The target is a DUF2769 domain-containing protein.

Target sequence: MGSVEKSKENLSKCICMKCPSYSFACKMKAMPKNVMSMMKGDISKVEHMEGLFCSFGISKCITEEKGCICGDCKVYKENNLTNSYYCLVENGK

Starting binder sequence: GKSKKLKKVLKKLKKFFKKHYDELKKVFKKQKKKKKKKGSDEEEEEIIKAMEEMIEAAAKDDDKKMMEVFNKLFKKNPDKAEDVIEFFLKMLN

Here is the predicted structure of the unmutated complex.
Amino acid sequence: MGSVEKSKENLSKCICMKCPSYSFACKMKAMPKNVMSMMKGDISKVEHMEGLFCSFGISKCITEEKGCICGDCKVYKENNLTNSYYCLVENGK
Amino acid sequence: GKSKKLKKVLKKLKKFFKKHYDELKKVFKKQKKKKKKKGSDEEEEEIIKAMEEMIEAAAKDDDKKMMEVFNKLFKKNPDKAEDVIEFFLKMLN
């Protein structure tokens, strides 16, 4: 799978920050590294971010299924994704 | 322009940091200790320090200090400030 591009456009469309499974604590812990990654310039070469999980892979912090809103995401729809919990399971479930 | 966007972000950041002061302090204190123990990524540590400085400045309603910390952080990467500003706005939404 690997169809979702690591791009500024997809990051801007992404709604992972609003997901009930993405806790406040996880968001804040991720902030320094996410900011550092955005400052490096070429997002397509970033190995991992704690966001846009359908592109960057499973979270290193999120551990519980507390609801999934992937189906409401433009990135999800535009890339014809069908699974849930891309933040928790490699390639979703 | 950019100055107008930055002032908007910093006002929202101030309200957010004041609202969540205790939890943010715990998260970043713990994260700073963990990063020092594992050795350092100097750029990530700089961002953690800047976030801590902004959290304390927000608690004191020190808008001048918040602006100074933000500008210092992007001194080396001024062309990335807009991308990071947009990221913060999404987080606070």

All structures and binding outcomes here come from computed models of the complex, and none has been measured.

## Mutant 1: positions 41, 87 and 90

The binder's first mutations are D41→E in a loop and F87→M and K90→L in helix 5. D41 only grazes target M36, F87 lies against target M17, M31, N34 and M38, and K90 hydrogen-bonds to the target backbone at L11 and C14.

Predicted affinity rises, and this mutant becomes the current lead. E41 reaches target M36 and forms a salt bridge with target K40, probably thanks to its extra methylene. M87 meets target N34, M38 and M49, while L90 rests on target L11. Any of the three could contribute.

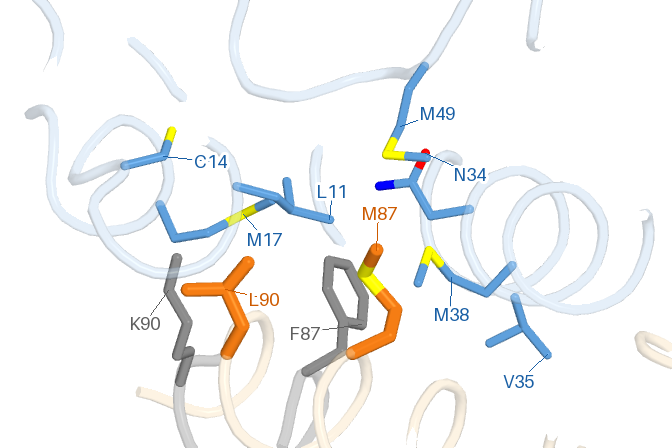
F87→M and K90→L near target L11, N34, M38 and M49, with old side chains gray, new ones orange and target residues blue. Throughout, dashed lines are the polar contacts of just the one model drawn; the text goes by what most predictions agree on, which may be fewer bonds.

## Mutant 2: positions 28 and 35

Binder helix 2 receives F28→L and K35→R. F28 rests on target P32, and K35 sits near the similarly charged target K33.

The mutant is predicted to bind far more weakly than the current lead. L28 has no stable partner, and R35 leaves the two positive charges close together. Losing the contact with target P32 may matter in this setting, but the contacts do not fully explain so large a drop.

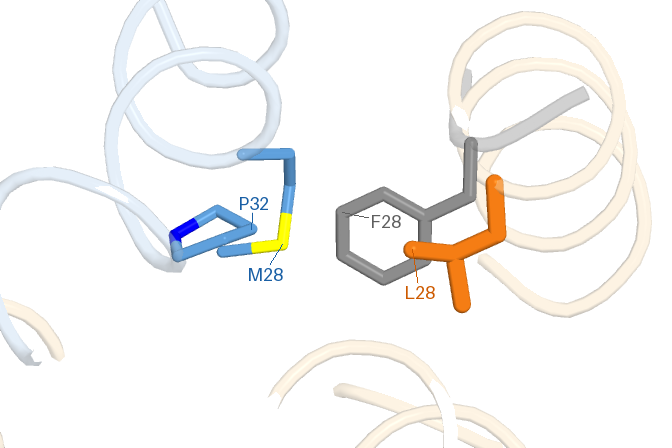
F28→L beside target M28 and P32.

## Mutant 3: positions 28, 41 and 73

This mutant combines F28→R, E41→K and L73→M. F28 touches target P32, E41 contacts target M36 and pairs with K40, and L73 in helix 4 brushes target M39.

Predicted affinity falls steeply, and the binder cannot be placed reliably, so there are no new contacts to read. Plausibly, K41 turns attraction to target K40 into repulsion, while R28 brings a charge to a nonpolar surface.

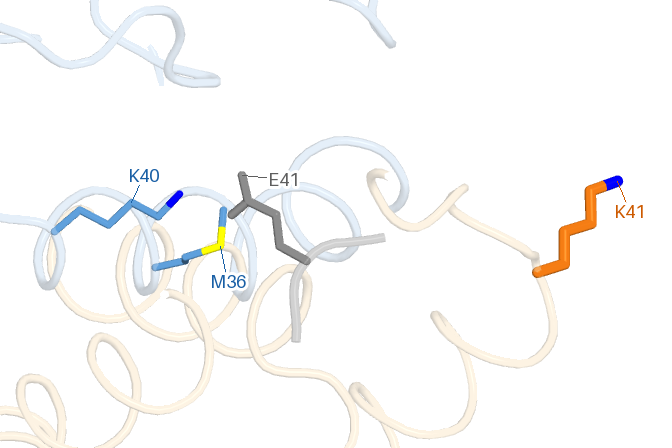
E41→K, overlaid on the current lead's pose, near target M36 and K40.

## Mutant 4: positions 16, 47 and 77

The mutations are F16→H in helix 1, I47→T in helix 3 and N77→H in a loop. F16 covers target F24 and M28, I47 spans target P32, V35 and M36, and N77 scarcely reaches target M39.

Predicted affinity is lower. H16 makes no steady contact and T47 loses target M36, although H77 lies against target M39 and hydrogen-bonds to its backbone. Making two hydrophobic positions more polar probably costs more than that bond returns.

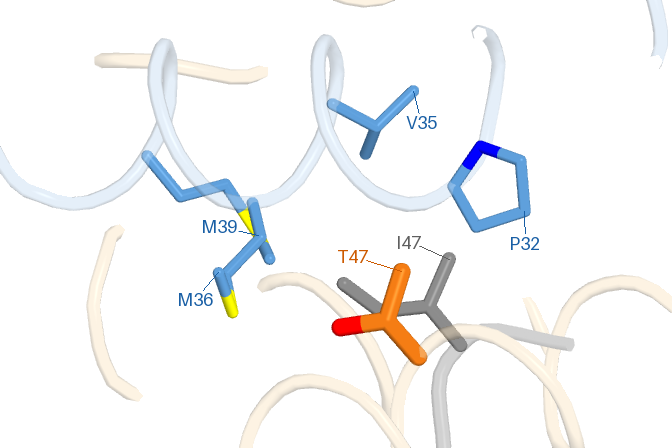
I47→T among target P32, V35, M36 and M39.

## Mutant 5: positions 16, 24 and 88

Here the binder carries F16→Y, L24→G and F88→R. F16 contacts target F24 and M28, L24 in helix 2 also touches target M28, and F88 in helix 5 meets target V35.

The combination is expected to reduce affinity. Y16 keeps only target F24, and G24 hardly engages the target. R88 bonds to the backbone of target C14 but approaches the positive target K18. Thinner packing, charge repulsion and glycine's tendency to loosen helices are all possible causes.

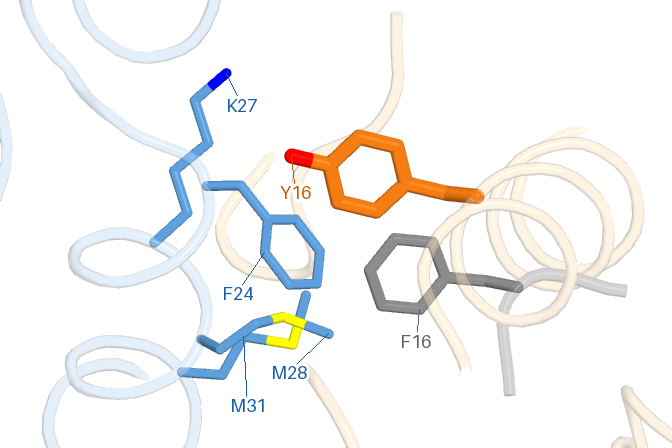
F16→Y with target F24, K27, M28 and M31.

## Mutant 6: positions 47 and 80

I47→V and K80→S shorten two binder side chains. I47 sits on target P32, V35 and M36, and K80 in helix 5 lies along target M39.

Predicted affinity falls. V47 keeps all three partners, and S80 even adds a hydrogen bond to the backbone of target M39, so these contacts offer no clear explanation. Valine may fill the space less completely, and binder D83 and V84 also lose their respective contacts with target M38 and M39.

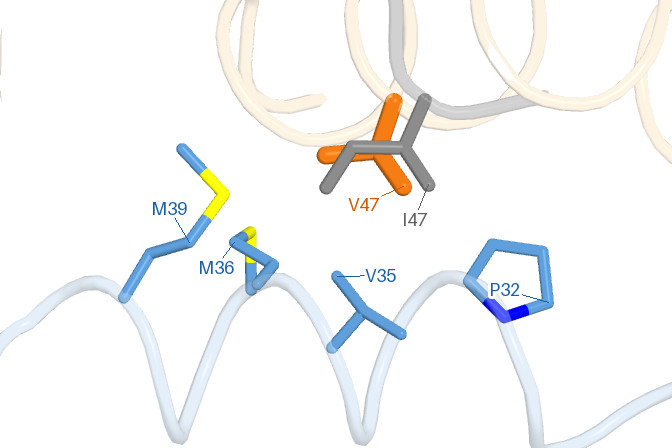
I47→V against target P32, V35, M36 and M39.

## Mutant 7: positions 27, 87 and 90

V27→A in helix 2 accompanies two reversions, M87→F and L90→K. V27 touches target M28 and K29, M87 touches target N34, M38 and M49, and L90 touches target L11.

Predicted affinity is much lower. A27 only skims target M28, F87 exchanges target M49 for M17, and K90 bonds to the backbone of target L11. The result agrees with mutant 1 in suggesting that M87 and L90 suit this surface, though lost packing at binder position 27 could account for much of it.

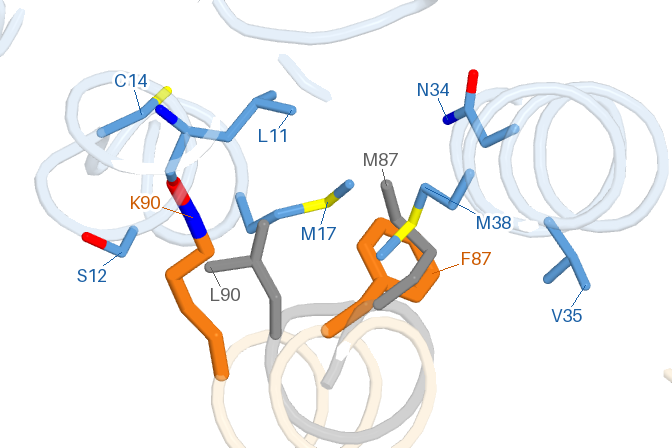
M87→F and L90→K near target L11, M17, N34 and M38.

## Mutant 8: positions 31, 80 and 87

Next come Q31→W, K80→W and M87→I. Q31 in helix 2 lies against target K29 and hydrogen-bonds to its backbone. K80 contacts target M39, and M87 contacts target N34, M38 and M49.

These mutations are expected to reduce affinity greatly. W31 moves to target P32 without the hydrogen bond, W80 meets target G41 instead of M39, and I87 touches target L11 and M38. Bulky rings and a branched side chain may follow this surface less well than the flexible residues they replace.

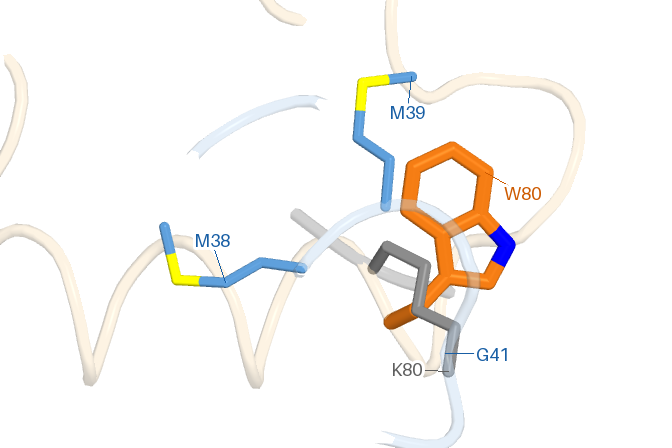
K80→W beside target M38, M39 and G41.

## Mutant 9: positions 88, 90 and 91

Binder helix 5 takes F88→E, L90→M and M91→L. F88 rests on target V35, L90 on target L11, and M91 among target M17, A30, M31 and N34.

The mutant is predicted to bind more weakly. E88 makes only marginal contact, M90 has no steady partner, and L91 retains just target M17 and M31. The likely cost is reduced hydrophobic coverage at all three positions, perhaps worsened by a carboxylate beside nonpolar side chains.

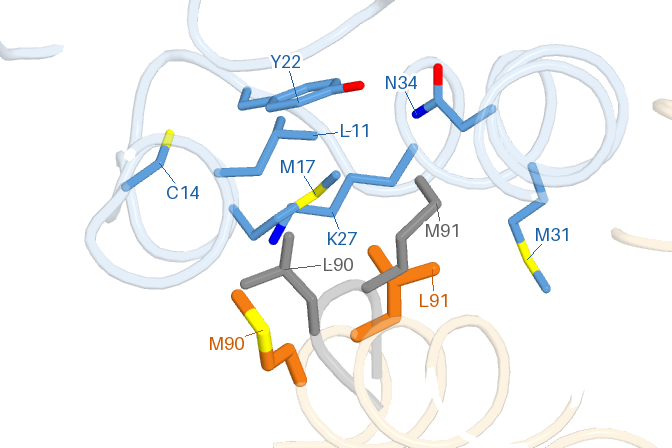
M91→L and L90→M near target L11, M17, M31 and N34.

## Mutant 10: positions 23, 44 and 73

The mutations are E23→M in helix 2, E44→W in helix 3 and L73→W in helix 4. E23 contacts target F24, E44 contacts target P32 and M36, and L73 just reaches target M39.

Predicted affinity falls sharply, and the binder shifts on the target. W44 meets target M36 and K40, and W73 meets target M39. However, M23 and binder F16 leave target F24, while binder L24 and V27 leave target M28. Accommodating the tryptophans may pull the binder off that hydrophobic patch.

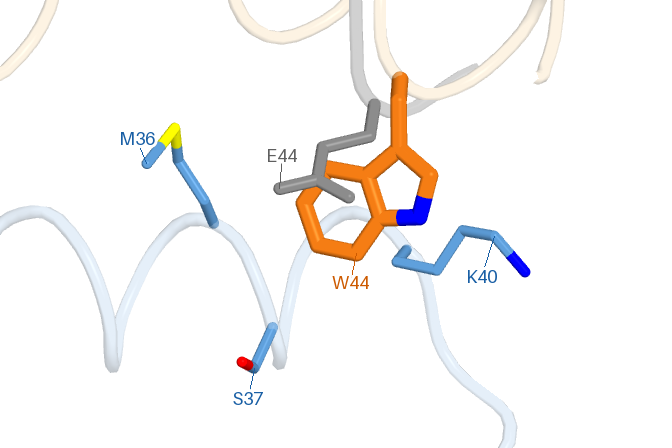
E44→W near target M36, S37 and K40, with the earlier binder overlaid on the new pose.

## Mutant 11: positions 27, 77 and 80

This mutant joins V27→I, N77→H and K80→Q. V27 lies on target M28 and K29, while target M39 is touched by K80 and only lightly by N77.

Predicted affinity is higher, and all three mutations enter the current lead. I27 covers target F24, A25 and M28. H77 contacts target M39 and bonds to its backbone, and Q80 touches target M39 and G41. Fuller packing at both patches probably helps. N77→H also appeared in mutant 4, which suggests that its companions caused the loss there.

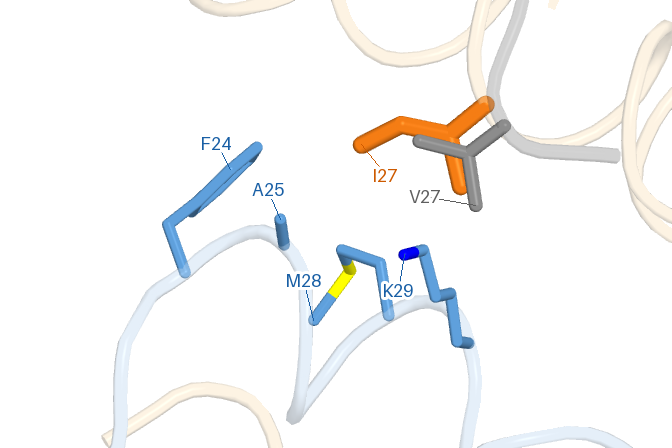
V27→I with target F24, A25, M28 and K29.

## Mutant 12: positions 23 and 86

E23→D shortens a binder residue that touches target F24, and E86→L replaces one in helix 5 with no steady target contact.

Predicted affinity is essentially unchanged, so the current lead stays. D23 nearly loses target F24, while L86 picks up target S12. A small loss and gain may cancel, or neither contact may matter much.

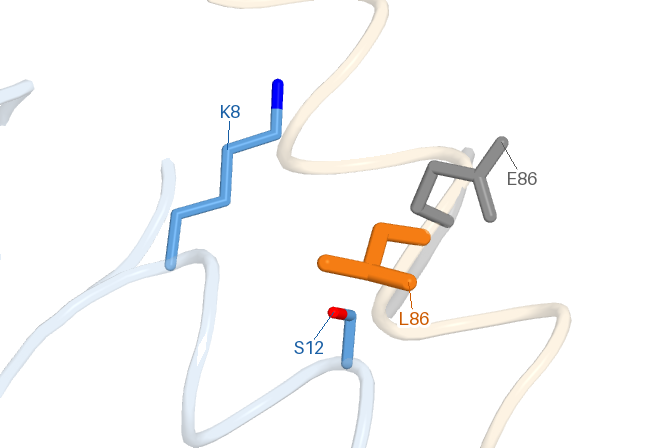
E86→L near target K8 and S12.

## Mutant 13: positions 41, 44 and 83

Three acidic binder residues change through E41→Y, E44→D and D83→W. E41 touches target M36 and pairs with K40, E44 lies on target P32 and M36, and D83 touches target M38 and pairs with K8.

Predicted affinity falls. Y41 has no stable contact, whereas D44 adds target K33. W83 spreads over target K8, L11, M38 and I43 and bonds to the M38 backbone. That extra packing apparently fails to repay the two original salt bridges, even with binder E43 now pairing with target K40.

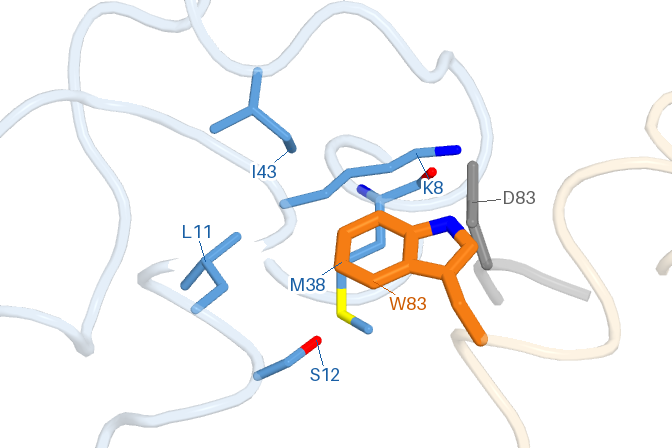
D83→W among target K8, L11, M38 and I43.

## Mutant 14: positions 16, 92 and 93

F16→Y returns, now with L92→F and N93→G at the binder's C terminus. F16 covers target F24 and M28, L92 grazes target M31, and N93 touches target K18.

Weaker binding is predicted. F92 gains target M28 and M31, but Y16 and G93 hold no steady contacts. As in mutant 5, tyrosine loses packing that phenylalanine provides, perhaps because its hydroxyl is hard to accommodate at this nonpolar patch. Neither mutant isolates that effect.

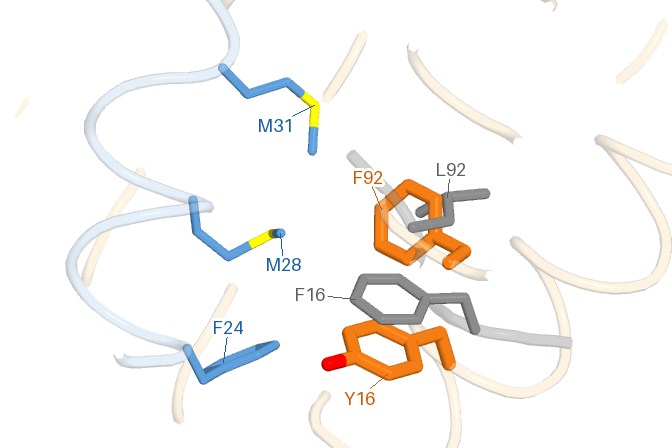
F16→Y and L92→F around target F24, M28 and M31.

## Mutant 15: positions 24 and 43

The binder receives L24→R and E43→I. L24 sits against target F24 and M28, and E43 in helix 3 touches target M36.

Predicted affinity is far lower, and no trustworthy arrangement of the complex emerges. Arginine is the likelier cause, since it would put a long, charged side chain against a hydrophobic patch, but a contribution from I43 cannot be excluded.

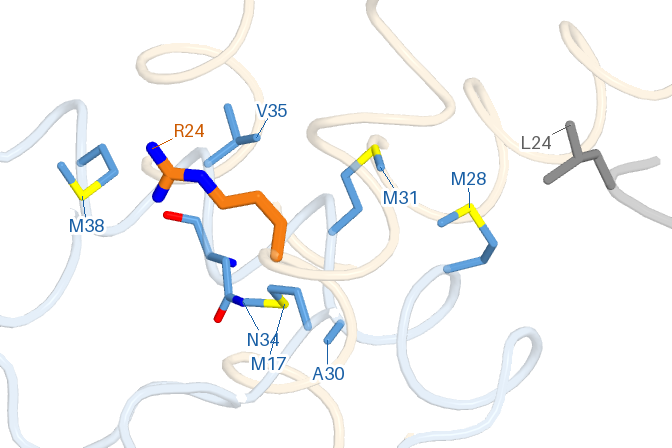
L24→R, overlaid on the current lead's pose, with target residues including M17, M28, M31 and V35.

## Mutant 16: positions 24 and 28

L24→A and F28→I alter neighboring turns of binder helix 2. L24 contacts target F24 and M28, and F28 contacts target M28 and P32.

This mutant is predicted to bind more tightly and becomes the current lead. A24 keeps both partners, while I28 only brushes target M28. Elsewhere, binder F16 gains target K27 and M31, and binder F17 gains target M28. Smaller side chains may let helix 1 settle closer. F28→L in mutant 2 had different neighbors and a different companion mutation, so context may decide how shrinking this residue fares.

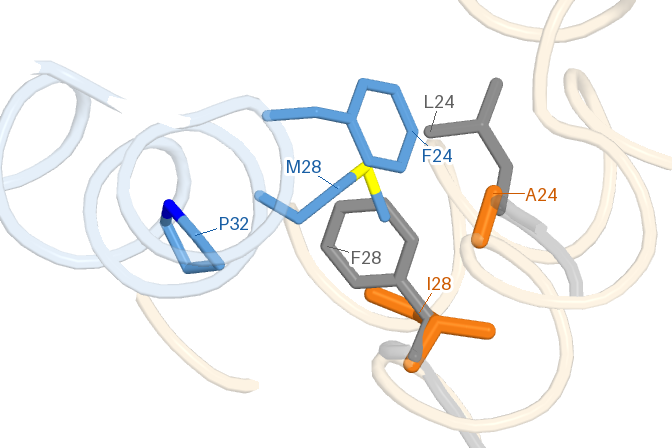
L24→A and F28→I beside target F24, M28 and P32.

## Mutant 17: positions 44 and 84

The mutations are E44→L and V84→A. E44 lies across target P32, K33 and M36, and V84 in helix 5 touches target V35 and M39.

Predicted affinity holds about level, and neither mutation is kept. L44 retains target P32 and K33, and A84 retains target M39. New contacts may offset the lost ones: binder E43 reaches target M36, and binder Q80 bonds to the backbone of target M39.

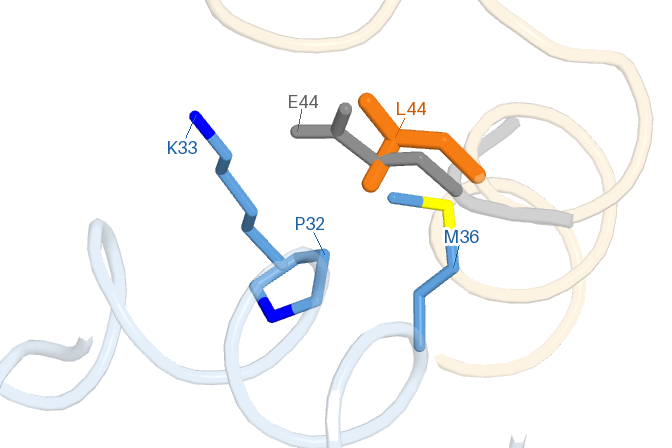
E44→L against target P32, K33 and M36.

## Mutant 18: positions 47 and 51

Binder helix 3 carries I47→V and M51→L. I47 contacts target P32, V35 and M36, and M51 contacts target M28, M31 and P32.

The pair is expected to reduce affinity. V47 trades target M36 for M39, and L51 no longer reaches target M28. Every mutant that shortens I47 has lower predicted affinity, which suggests that its full volume matters, although the loss of methionine's reach could also be responsible here.

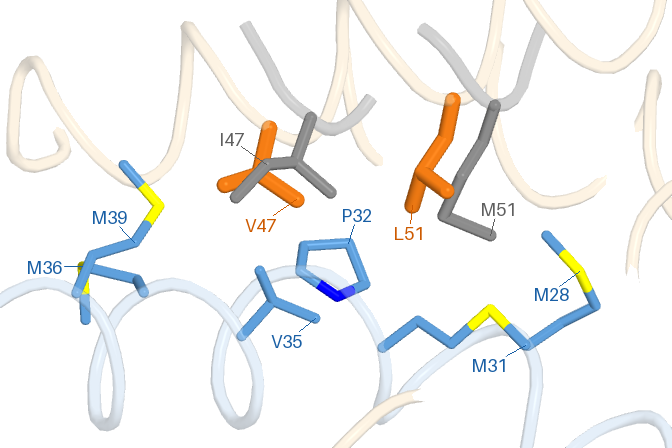
I47→V and M51→L along target M28, P32, V35, M36 and M39.

## Mutant 19: positions 43 and 44

E43→L and E44→L replace adjacent glutamates in binder helix 3. In the current lead, E43 touches target M39 and forms a salt bridge with K40, while E44 covers target P32, K33 and M36.

Predicted affinity is lower. L43 contacts target M36 and M39 but cannot form the salt bridge, and L44 loses target K33. Because E44→L was tolerated in mutant 17, the likelier cause is losing the charge at position 43, or both charges together.

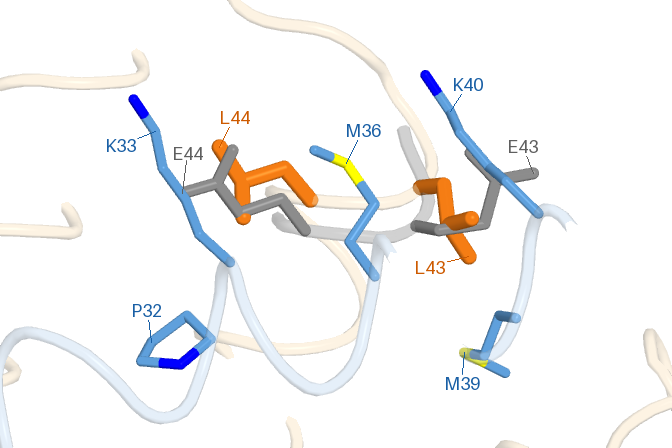
E43→L and E44→L near target P32, K33, M36, M39 and K40.

## What the predictions favor

The best design is mutant 16, which carries L24→A, V27→I, F28→I, D41→E, N77→H, K80→Q, F87→M and K90→L. Its interface is modelled with confidence, and its predicted affinity is far higher than that of the starting binder.

Final binder sequence: GKSKKLKKVLKKLKKFFKKHYDEAKKIIKKQKKKKKKKGSEEEEEEIIKAMEEMIEAAAKDDDKKMMEVFNKLFKKHPDQAEDVIEMFLLMLN

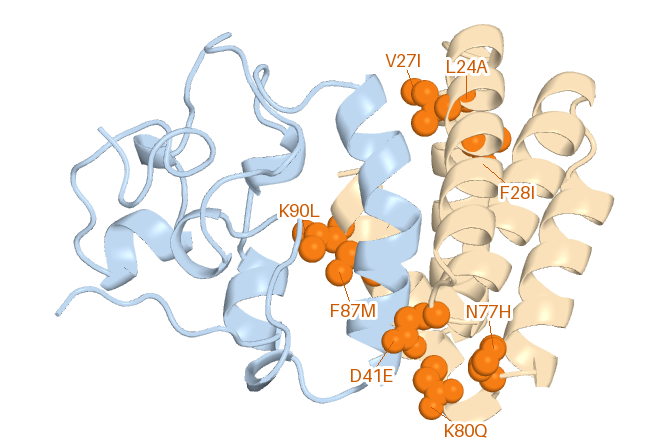
The final complex, with the target pale blue, the binder pale orange and side chains that differ from the start as orange spheres.

The predictions favor a binder that covers the target's methionine-rich helical surface with closely fitted nonpolar side chains. Since mutations always came in groups, preferences at single positions are inferences. Around target F24 and M28, the favored binder set is phenylalanine at 16, isoleucine at 27, and a small alanine at 24 paired with isoleucine at 28. Binder I47 and M51 supply the volume and reach to cover target M31, P32, V35 and M36. In helix 5, flexible M87 and M91 flank target N34, F88 covers target V35, and L90 covers target L11.

Polar residues complete the favored interface. Acidic binder residues at 41 and 43 pair with target K40, and another at 83 pairs with target K8. Binder Q31 and H77 hydrogen-bond to the target backbone at K29 and M39, respectively.

The predictions disfavor charges at binder positions 24, 28 and 88, more polar rings at 16, shorter side chains at 27 and 47, and removal of the acids facing target K8 and K40. Every mutant that introduces tryptophan also has lower predicted affinity, so added bulk seems a poor trade when it displaces existing packing or salt bridges.